# Shaping a nanobody against GreB

The target is GreB, a bacterial transcription elongation factor: MGVYSLNLPSTDDWSDEDEEEQSGPPAIKGQGNYMTIVCAERIKAEIKDLLYVKRPEMVKTVTWAASNGDRSENADYHYGKKRLRQIDGRIRYLTKRMDSAVIIDPVAQQAVAGDKVLFGCTVTIENEEGEQKVVSIVGVDEIDTNCGRISWVSPVGQALLGAYEGDEIVVRTPGGDEEYEITQVAYLPLD

The binder starts as this 124-residue nanobody: QVQLVESGGSLVQPGGSLRLSCAASGRPISSYSMGWFRQAPGKEREFVAAISRRSGRTNYADSAKGRFTLSRDNTKNTVYLQMNSLKPDDTAVYYCAAAELLRRRHLTENYDYWGQGTQVTVSS

The predicted pose of the binder on its target:
Amino acid sequence: MGVYSLNLPSTDDWSDEDEEEQSGPPAIKGQGNYMTIVCAERIKAEIKDLLYVKRPEMVKTVTWAASNGDRSENADYHYGKKRLRQIDGRIRYLTKRMDSAVIIDPVAQQAVAGDKVLFGCTVTIENEEGEQKVVSIVGVDEIDTNCGRISWVSPVGQALLGAYEGDEIVVRTPGGDEEYEITQVAYLPLD
Amino acid sequence: QVQLVESGGSLVQPGGSLRLSCAASGRPISSYSMGWFRQAPGKEREFVAAISRRSGRTNYADSAKGRFTLSRDNTKNTVYLQMNSLKPDDTAVYYCAAAELLRRRHLTENYDYWGQGTQVTVSS
Repeated sequence: MGVYSLNLPSTDDWSDEDEEEQSGPPAIKGQGNYMTIVCAERIKAEIKDLLYVKRPEMVKTVTWAASNGDRSENADYHYGKKRLRQIDGRIRYLTKRMDSAVIIDPVAQQAVAGDKVLFGCTVTIENEEGEQKVVSIVGVDEIDTNCGRISWVSPVGQALLGAYEGDEIVVRTPGGDEEYEITQVAYLPLD
Repeated sequence: QVQLVESGGSLVQPGGSLRLSCAASGRPISSYSMGWFRQAPGKEREFVAAISRRSGRTNYADSAKGRFTLSRDNTKNTVYLQMNSLKPDDTAVYYCAAAELLRRRHLTENYDYWGQGTQVTVSS
């Protein structure tokens, strides 16, 4: 059990304003909201920046613009109010993501997993043509296909979870089934 | 459709060595991932080693690591299990198995074809 637990700020510290705007994807079906420790740190830093830097700056801008005459015709005032709502929506979204998060340190997983594929694992797989690809199994908030970071709920992620180094797996795709062999299992920092 | 015949099982002293062979017929052994299992009296069949069909990569049970070596010779259509530093706990019937698609290499139900077994006995 390689869970790295973080003490998150209480939701009581963040405004739960009635904002209409939603800046994130729909809720992900599946068990749990897993994310790596690096992703969790990045999200917490963004919340802090929005809450203590970006939002206060925009409040000052809106207040200044409101003092400059007819508010109904003031483009700076209207854009500022819209931007402020976007900031508040983003804070609310990220806060909900962190409230449900199960934070995993990929390196710590090695002690529990051995050659078994768990969340946070970096896996080398080989297709039927002998072509190798390296993928890392991560949470939805940190997908990056250019770096081989795939969601644990994706077809490939699901086929890999619970498998062992040396296993052959099948991934069902619209184009047909794809076979892979797991040639290496590693637990690496994912920064 | 593939038939597997194990050979090489024998009586040996503790510390001794044996090489088991599993000869395949009917289909090329290169089309299968191959495994070795063993079953001692009164116990369930347990995983020993496996070799992947494409890469030749091997995986071993903890009880076999460092002592047993699994290899494959596609030209002879045979896999080998070299067993060194044998212990009385290694006494069992050893079975060769083949899978067209191997998942969870420790599970016997994931292997499609089985040999009849060869007896290995380690005693003084």

The site is an acidic patch of GreB strands and loops, including D167, E168, V170, E179 and E181. The binder meets it mainly with CDR2 and CDR3, both rich in arginine. Residues are numbered sequentially along each chain, not by an antibody scheme.

Every structure and outcome here is a prediction, with no binding experiment behind it. Each round mutates the current lead, the best design so far, and is judged against it.

## Round 1

Do R57->E in CDR2 and L101->T in CDR3 improve predicted recognition of the target?

Result: No, it worsens. Originally, R57 rests against target T183, and L101 against target E168, V170 and E179. The variant cannot be placed reliably. Added negative charge and a smaller side chain could each be responsible.

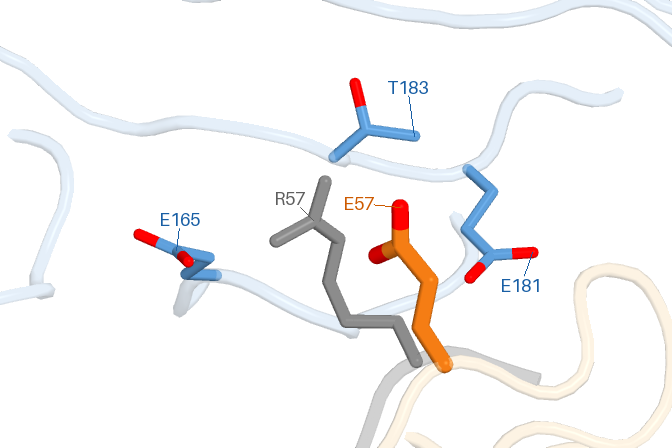
R57->E near target E165, E181 and T183, with the old side chain gray, the new one orange and target residues blue. Only one of the repeated predictions is pictured each time, with dashes for its possible hydrogen bonds; some don't hold up in repeat predictions, and the text doesn't count them.

## Round 2

Is R54->Y, in CDR2, a predicted improvement or a regression?

Result: An improvement, and the new lead. Arginine lies against target E128 alone. Tyrosine keeps that contact, spreads across target E168, E179 and E181, and hydrogen-bonds to E179, while binder L101 picks up target I169. Glutamates have nonpolar stems, which a broad ring probably covers well.

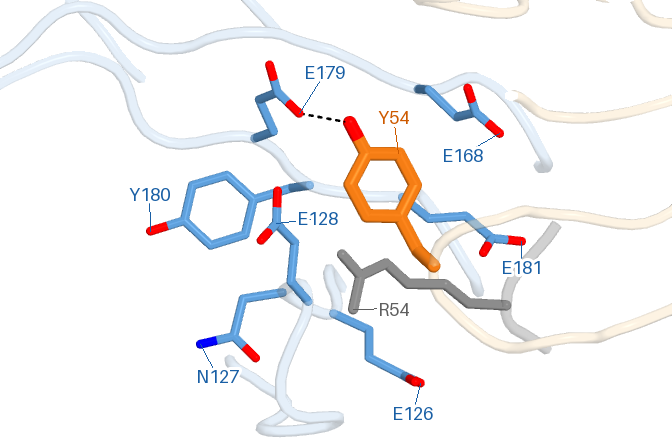
R54->Y among target E128, E168, E179 and E181.

## Round 3

Would L102->F with R104->S, both in CDR3, be expected to mature affinity?

Result: No, predicted affinity erodes sharply. In the lead, the L102 backbone hydrogen-bonds to target E168, while R104 leans on target Y164 and bonds through its backbone to D167. No convincing complex emerges. Either mutation might disturb this backbone pairing.

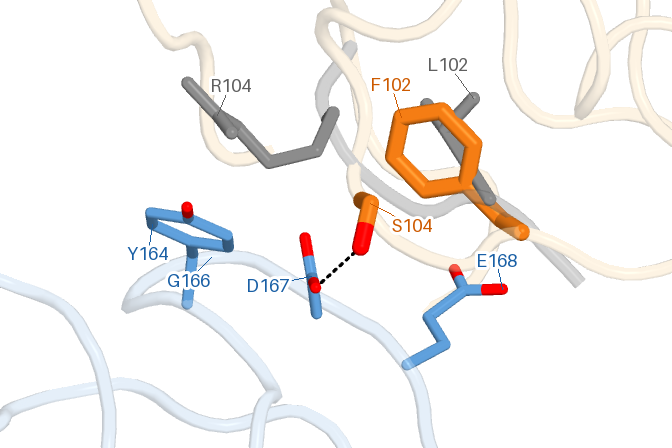
L102->F and R104->S beside target Y164, D167 and E168.

## Round 4

Does modelled binding get worse or better with R53->S and S55->L in CDR2?

Result: Worse, most likely. R53 forms a salt bridge with target E179, and S55 a hydrogen bond with target E181. The variant's position is uncertain, but neither replacement can reproduce its predecessor's side-chain interaction.

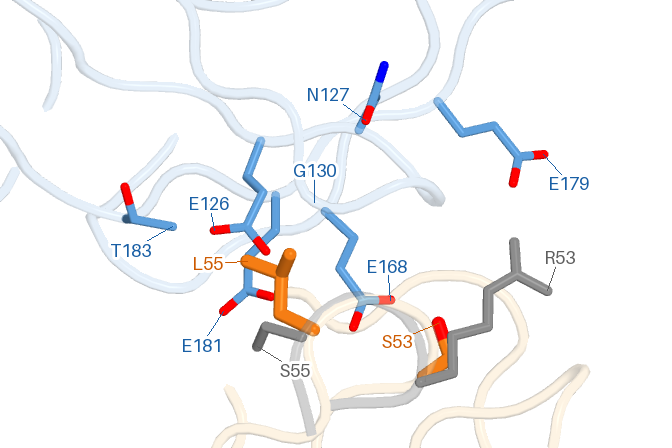
R53->S and S55->L laid onto the earlier pose, near target E179 and E181.

## Round 5

Is L101->T alone expected to keep, gain or lose binding?

Result: Likely to lose binding. Leucine covers target E168, I169 and V170; threonine no longer reaches I169. A shorter, more polar side chain seems a poorer cover for this partly hydrophobic spot, which may also help explain round 1.

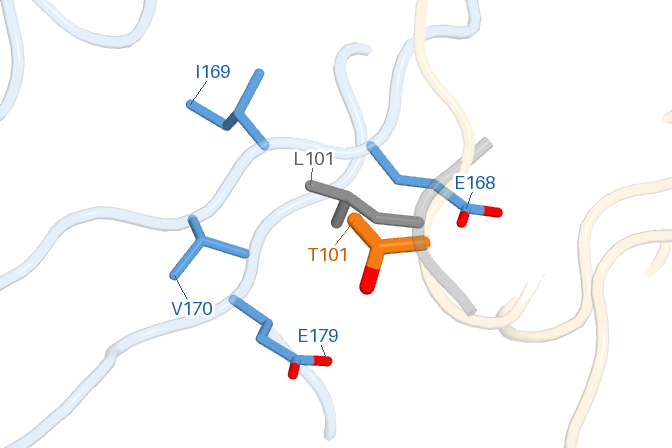
L101->T facing target E168, I169 and V170.

## Round 6

Do R53->K in CDR2 and L101->I in CDR3 improve predicted recognition?

Result: Yes, it improves, and both carry forward. Lysine preserves the salt bridge to target E179. Isoleucine stays on target E168 and V170 and trades I169 for E179. Charge and hydrophobic bulk are retained, perhaps with a better fit, but neither mutation can be credited alone.

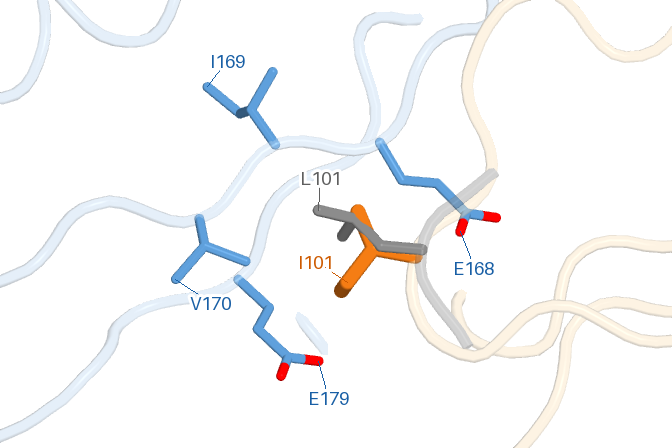
L101->I beside target E168, I169, V170 and E179.

## Round 7

Are S52->L and R57->M, both in CDR2, a predicted improvement or a regression?

Result: An improvement, so both join the lead. S52 gives up a hydrogen bond to target E181, and leucine settles against G166, E168 and E181. R57, by now salt-bridged to target E181, yields to a methionine lying along E165, G166 and T183.

Binder K53 adds a salt bridge to target E168 and a backbone bond to E181, while binder Y54 exchanges target E168 for N127. Together, the mutations suggest that close nonpolar packing can outweigh polar bonds even on an acidic surface.

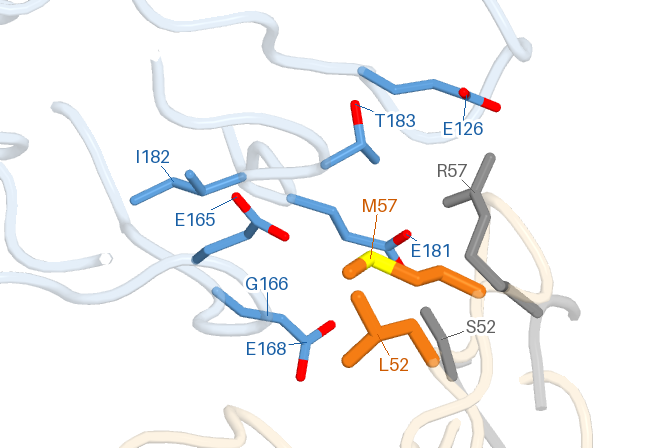
S52->L and R57->M near target E165, G166, E168, E181 and T183.

## Round 8

Would Y54->R in CDR2 with R103->M in CDR3 be expected to mature affinity?

Result: No, predicted affinity erodes. R54 forms a salt bridge with target E179 but loses tyrosine's contact with N127. M103 only grazes the target, whereas R103 pairs with target D167. Binder K53 also loses its backbone bond to target E181. Round 2 suggests the reversal at 54 contributes.

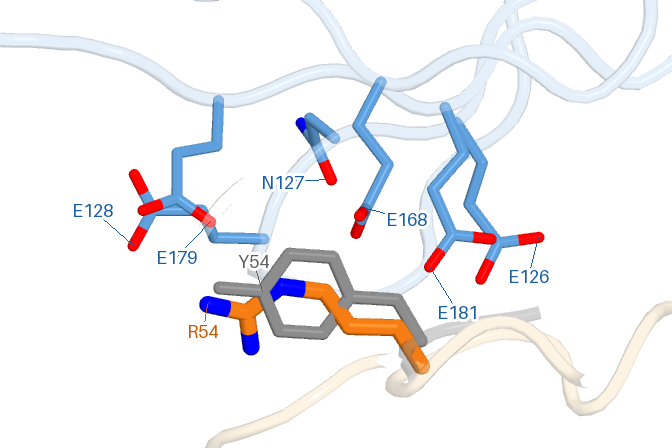
Y54->R among target N127, E128, E179 and E181.

## Round 9

Does modelled binding get worse or better with K53->V in CDR2 and R105->A in CDR3?

Result: Much worse, most likely. K53 bridges target E168 and E179, and R105 hydrogen-bonds to the backbone of target E165. The variant finds no dependable placement, plausibly because two long, positive side chains disappear from an acidic interface.

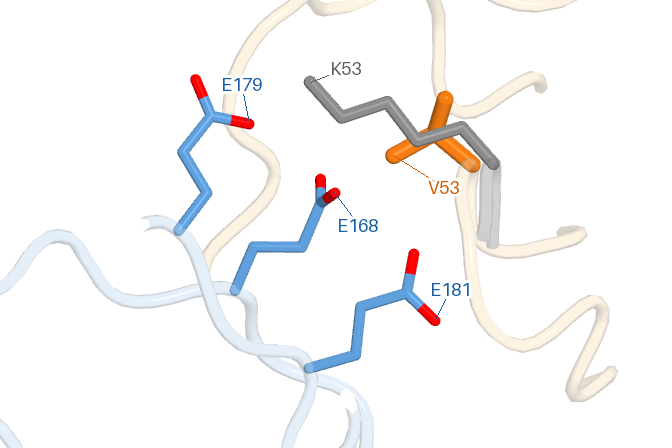
K53->V laid onto the earlier pose, near target E168, E179 and E181.

## Round 10

Are R103->Y and R104->Q, in CDR3, expected to keep, gain or lose binding?

Result: Likely to lose a great deal. The arginines' contacts with target D167 and Y164 vanish as the binder is modelled elsewhere. Y103 meets target K44, I47, M98 and D99, and Q104 bonds to the backbone of target M98 and A101. The lost charges may help anchor the original pose.

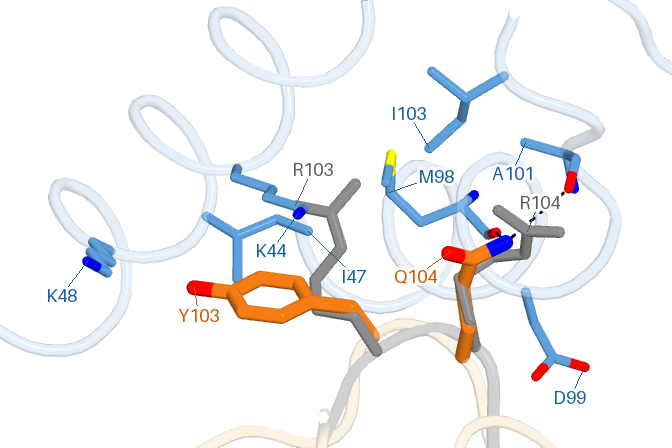
R103->Y and R104->Q, with the old binder laid onto the new pose, near target K44, I47, M98, D99 and A101.

## Round 11

Do L52->Y in CDR2 and I101->T in CDR3 improve predicted recognition?

Result: No, it worsens greatly. L52 fits against target G166, E168 and E181, and I101 against target E168, V170 and E179. The new arrangement is unresolved. Threonine at 101 already fares poorly in round 5, and tyrosine may be too bulky at 52.

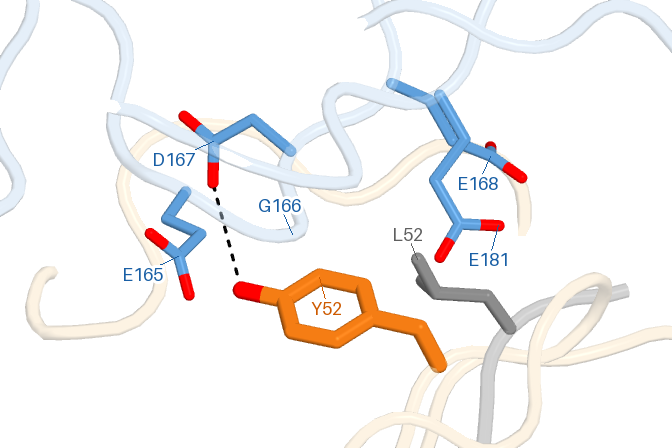
L52->Y near target G166, E168 and E181.

## Round 12

Is L52->I, in CDR2, a predicted improvement or a regression?

Result: A large regression. Leucine's fit against target G166, E168 and E181 gives way to no trustworthy pose. Isoleucine is equally large but branches nearer the backbone, so shape probably matters here as well as hydrophobicity.

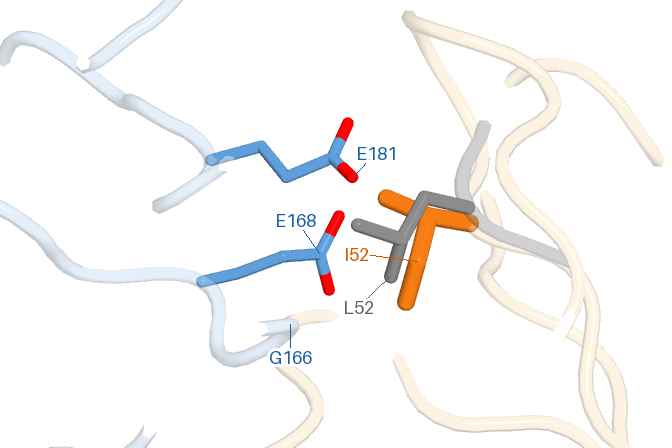
L52->I beside target G166, E168 and E181.

## Round 13

Would S55->N in CDR2 with R103->Y in CDR3 be expected to mature affinity?

Result: No, predicted affinity falls steeply. In the lead, S55 bonds to target E181 through both backbone and side chain, and R103 pairs with target D167. The variant cannot be positioned with confidence. Tyrosine cannot make that salt bridge, though asparagine may share the blame.

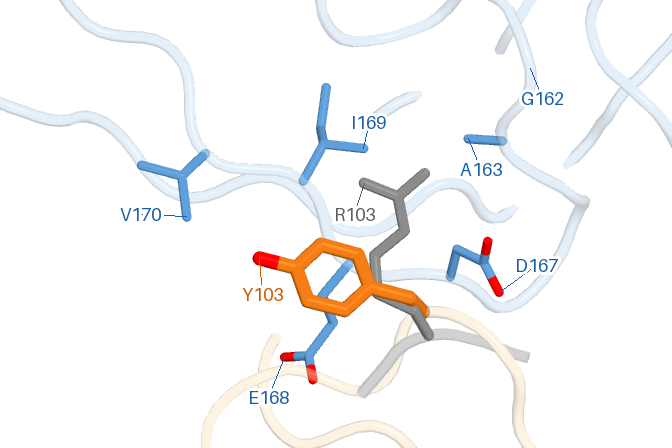
R103->Y laid onto the earlier pose, near target A163, D167 and E168.

## Round 14

Does modelled binding get worse or better with L52->R and S55->N in CDR2?

Result: Much worse, most likely. R52 still touches target E181, bonds to the G166 backbone and forms a salt bridge with E168. N55 keeps a side-chain bond to target E181 but loses the backbone one.

Binder K53 loses its links to target E168 and E181, and binder Y54 shifts its packing from target N127 to E179. The new salt bridge may simply displace an existing one while unsettling the loop.

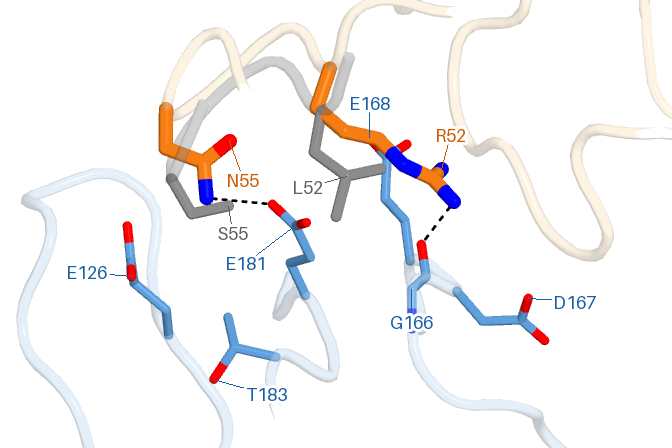
L52->R and S55->N near target G166, E168 and E181.

## Round 15

Is E100->Y, in CDR3, expected to keep, gain or lose binding?

Result: Likely to keep it, so the lead stays unchanged. Both side chains merely brush target E168. Removing a negative charge apparently achieves little at the fringe of the interface.

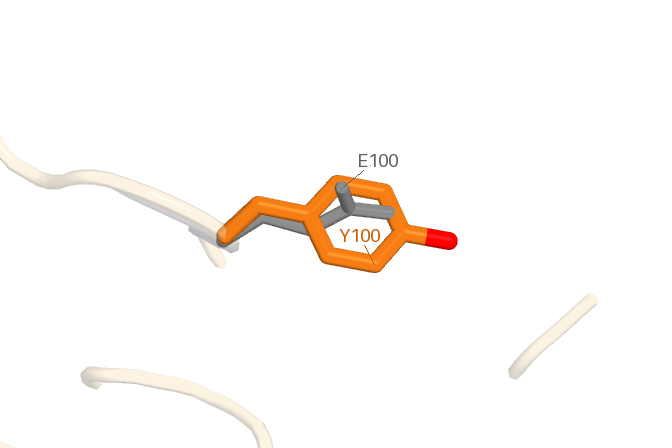
E100->Y, with no target residue close enough to be drawn.

## Round 16

Does Y54->E, in CDR2, improve predicted recognition?

Result: No, it worsens markedly. Y54 lies against target N127, E128 and E181 and hydrogen-bonds to E179. The variant has no reliable pose. Glutamate removes the ring and probably repels these acidic neighbors.

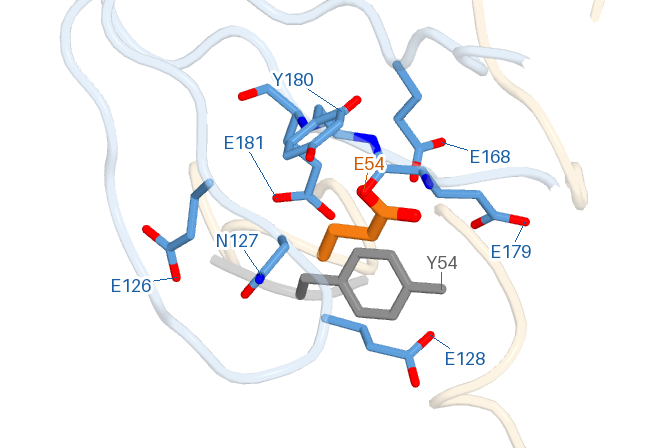
Y54->E laid onto the earlier pose, near target N127, E128, E179 and E181.

## Round 17

Is I101->S, in CDR3, a predicted improvement or a regression?

Result: A large regression. Isoleucine covers target E168, V170 and E179; serine hardly reaches E168 and V170. Binder K53 loses its salt bridge to target E168, and a new one between binder R105 and target D115 does not compensate. As with threonine, lost nonpolar bulk is the likely cause.

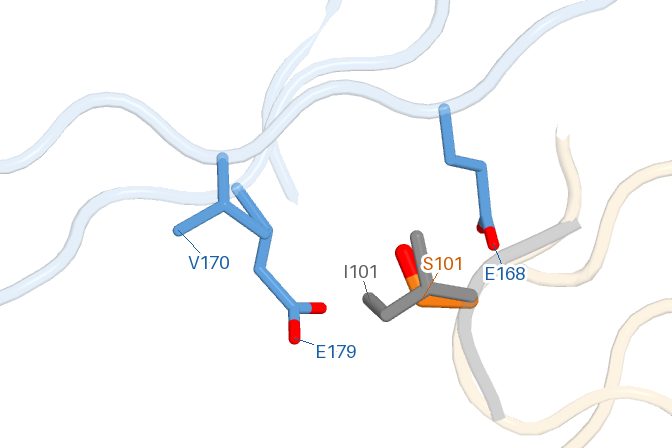
I101->S facing target E168, V170 and E179.

## Round 18

Would L102->N with R105->N, both in CDR3, be expected to mature affinity?

Result: No, predicted affinity drops heavily. The lead's L102 backbone pairs with target E168, and R105 reaches the backbone of target E165. No credible complex emerges. An altered loop shape or the lost charge could explain this.

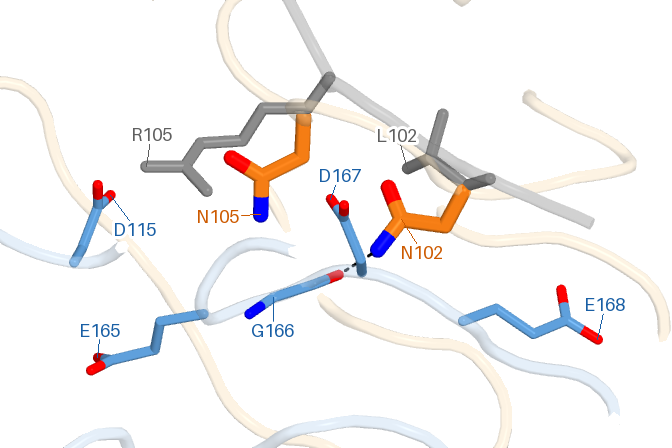
L102->N and R105->N near target E165, D167 and E168.

## What this target wants

The best design comes from round 7 and carries S52->L, R53->K, R54->Y, R57->M and L101->I. It is predicted to bind far better than the start, with moderate confidence in its interface.

Its sequence is: QVQLVESGGSLVQPGGSLRLSCAASGRPISSYSMGWFRQAPGKEREFVAAILKYSGMTNYADSAKGRFTLSRDNTKNTVYLQMNSLKPDDTAVYYCAAAEILRRRHLTENYDYWGQGTQVTVSS

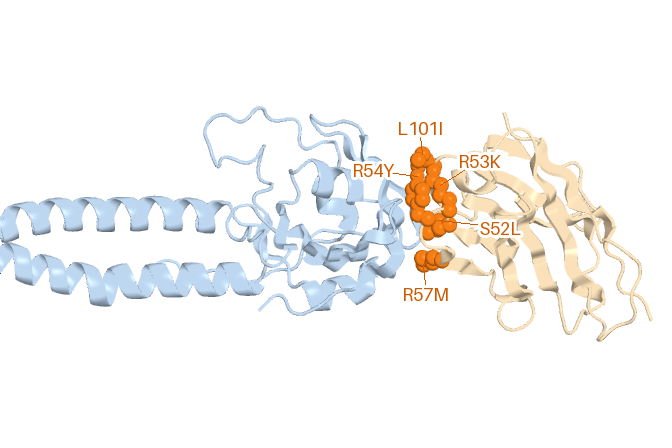
The final complex, with the target pale blue, the binder pale orange and side chains that differ from the start as orange spheres.

The predictions favor a binder that covers this acidic patch with well-fitted nonpolar groups and keeps selected positive charges. In CDR2, that means leucine at 52 against target G166, lysine at 53 between target E168 and E179, and tyrosine at 54 over target E128 and E181. Serine at 55 bonds to target E181, and methionine at 57 reaches target T183. Support for 53, 55 and 57 comes only from paired mutations.

In CDR3, they favor isoleucine or leucine at 101 over target V170. They also favor keeping L102, whose backbone pairs with target E168, and R103, R104 and R105 along target Y164 to D167, although none of these is tested alone. Binder S33 in CDR1, never mutated, retains its hydrogen bond to target E168.

The predictions argue against small polar residues at 101, glutamate at 54, isoleucine at 52 and stripping the CDR3 arginines. Nor do they reward every extra positive charge: here a new salt bridge can accompany a worse design when the surrounding fit suffers.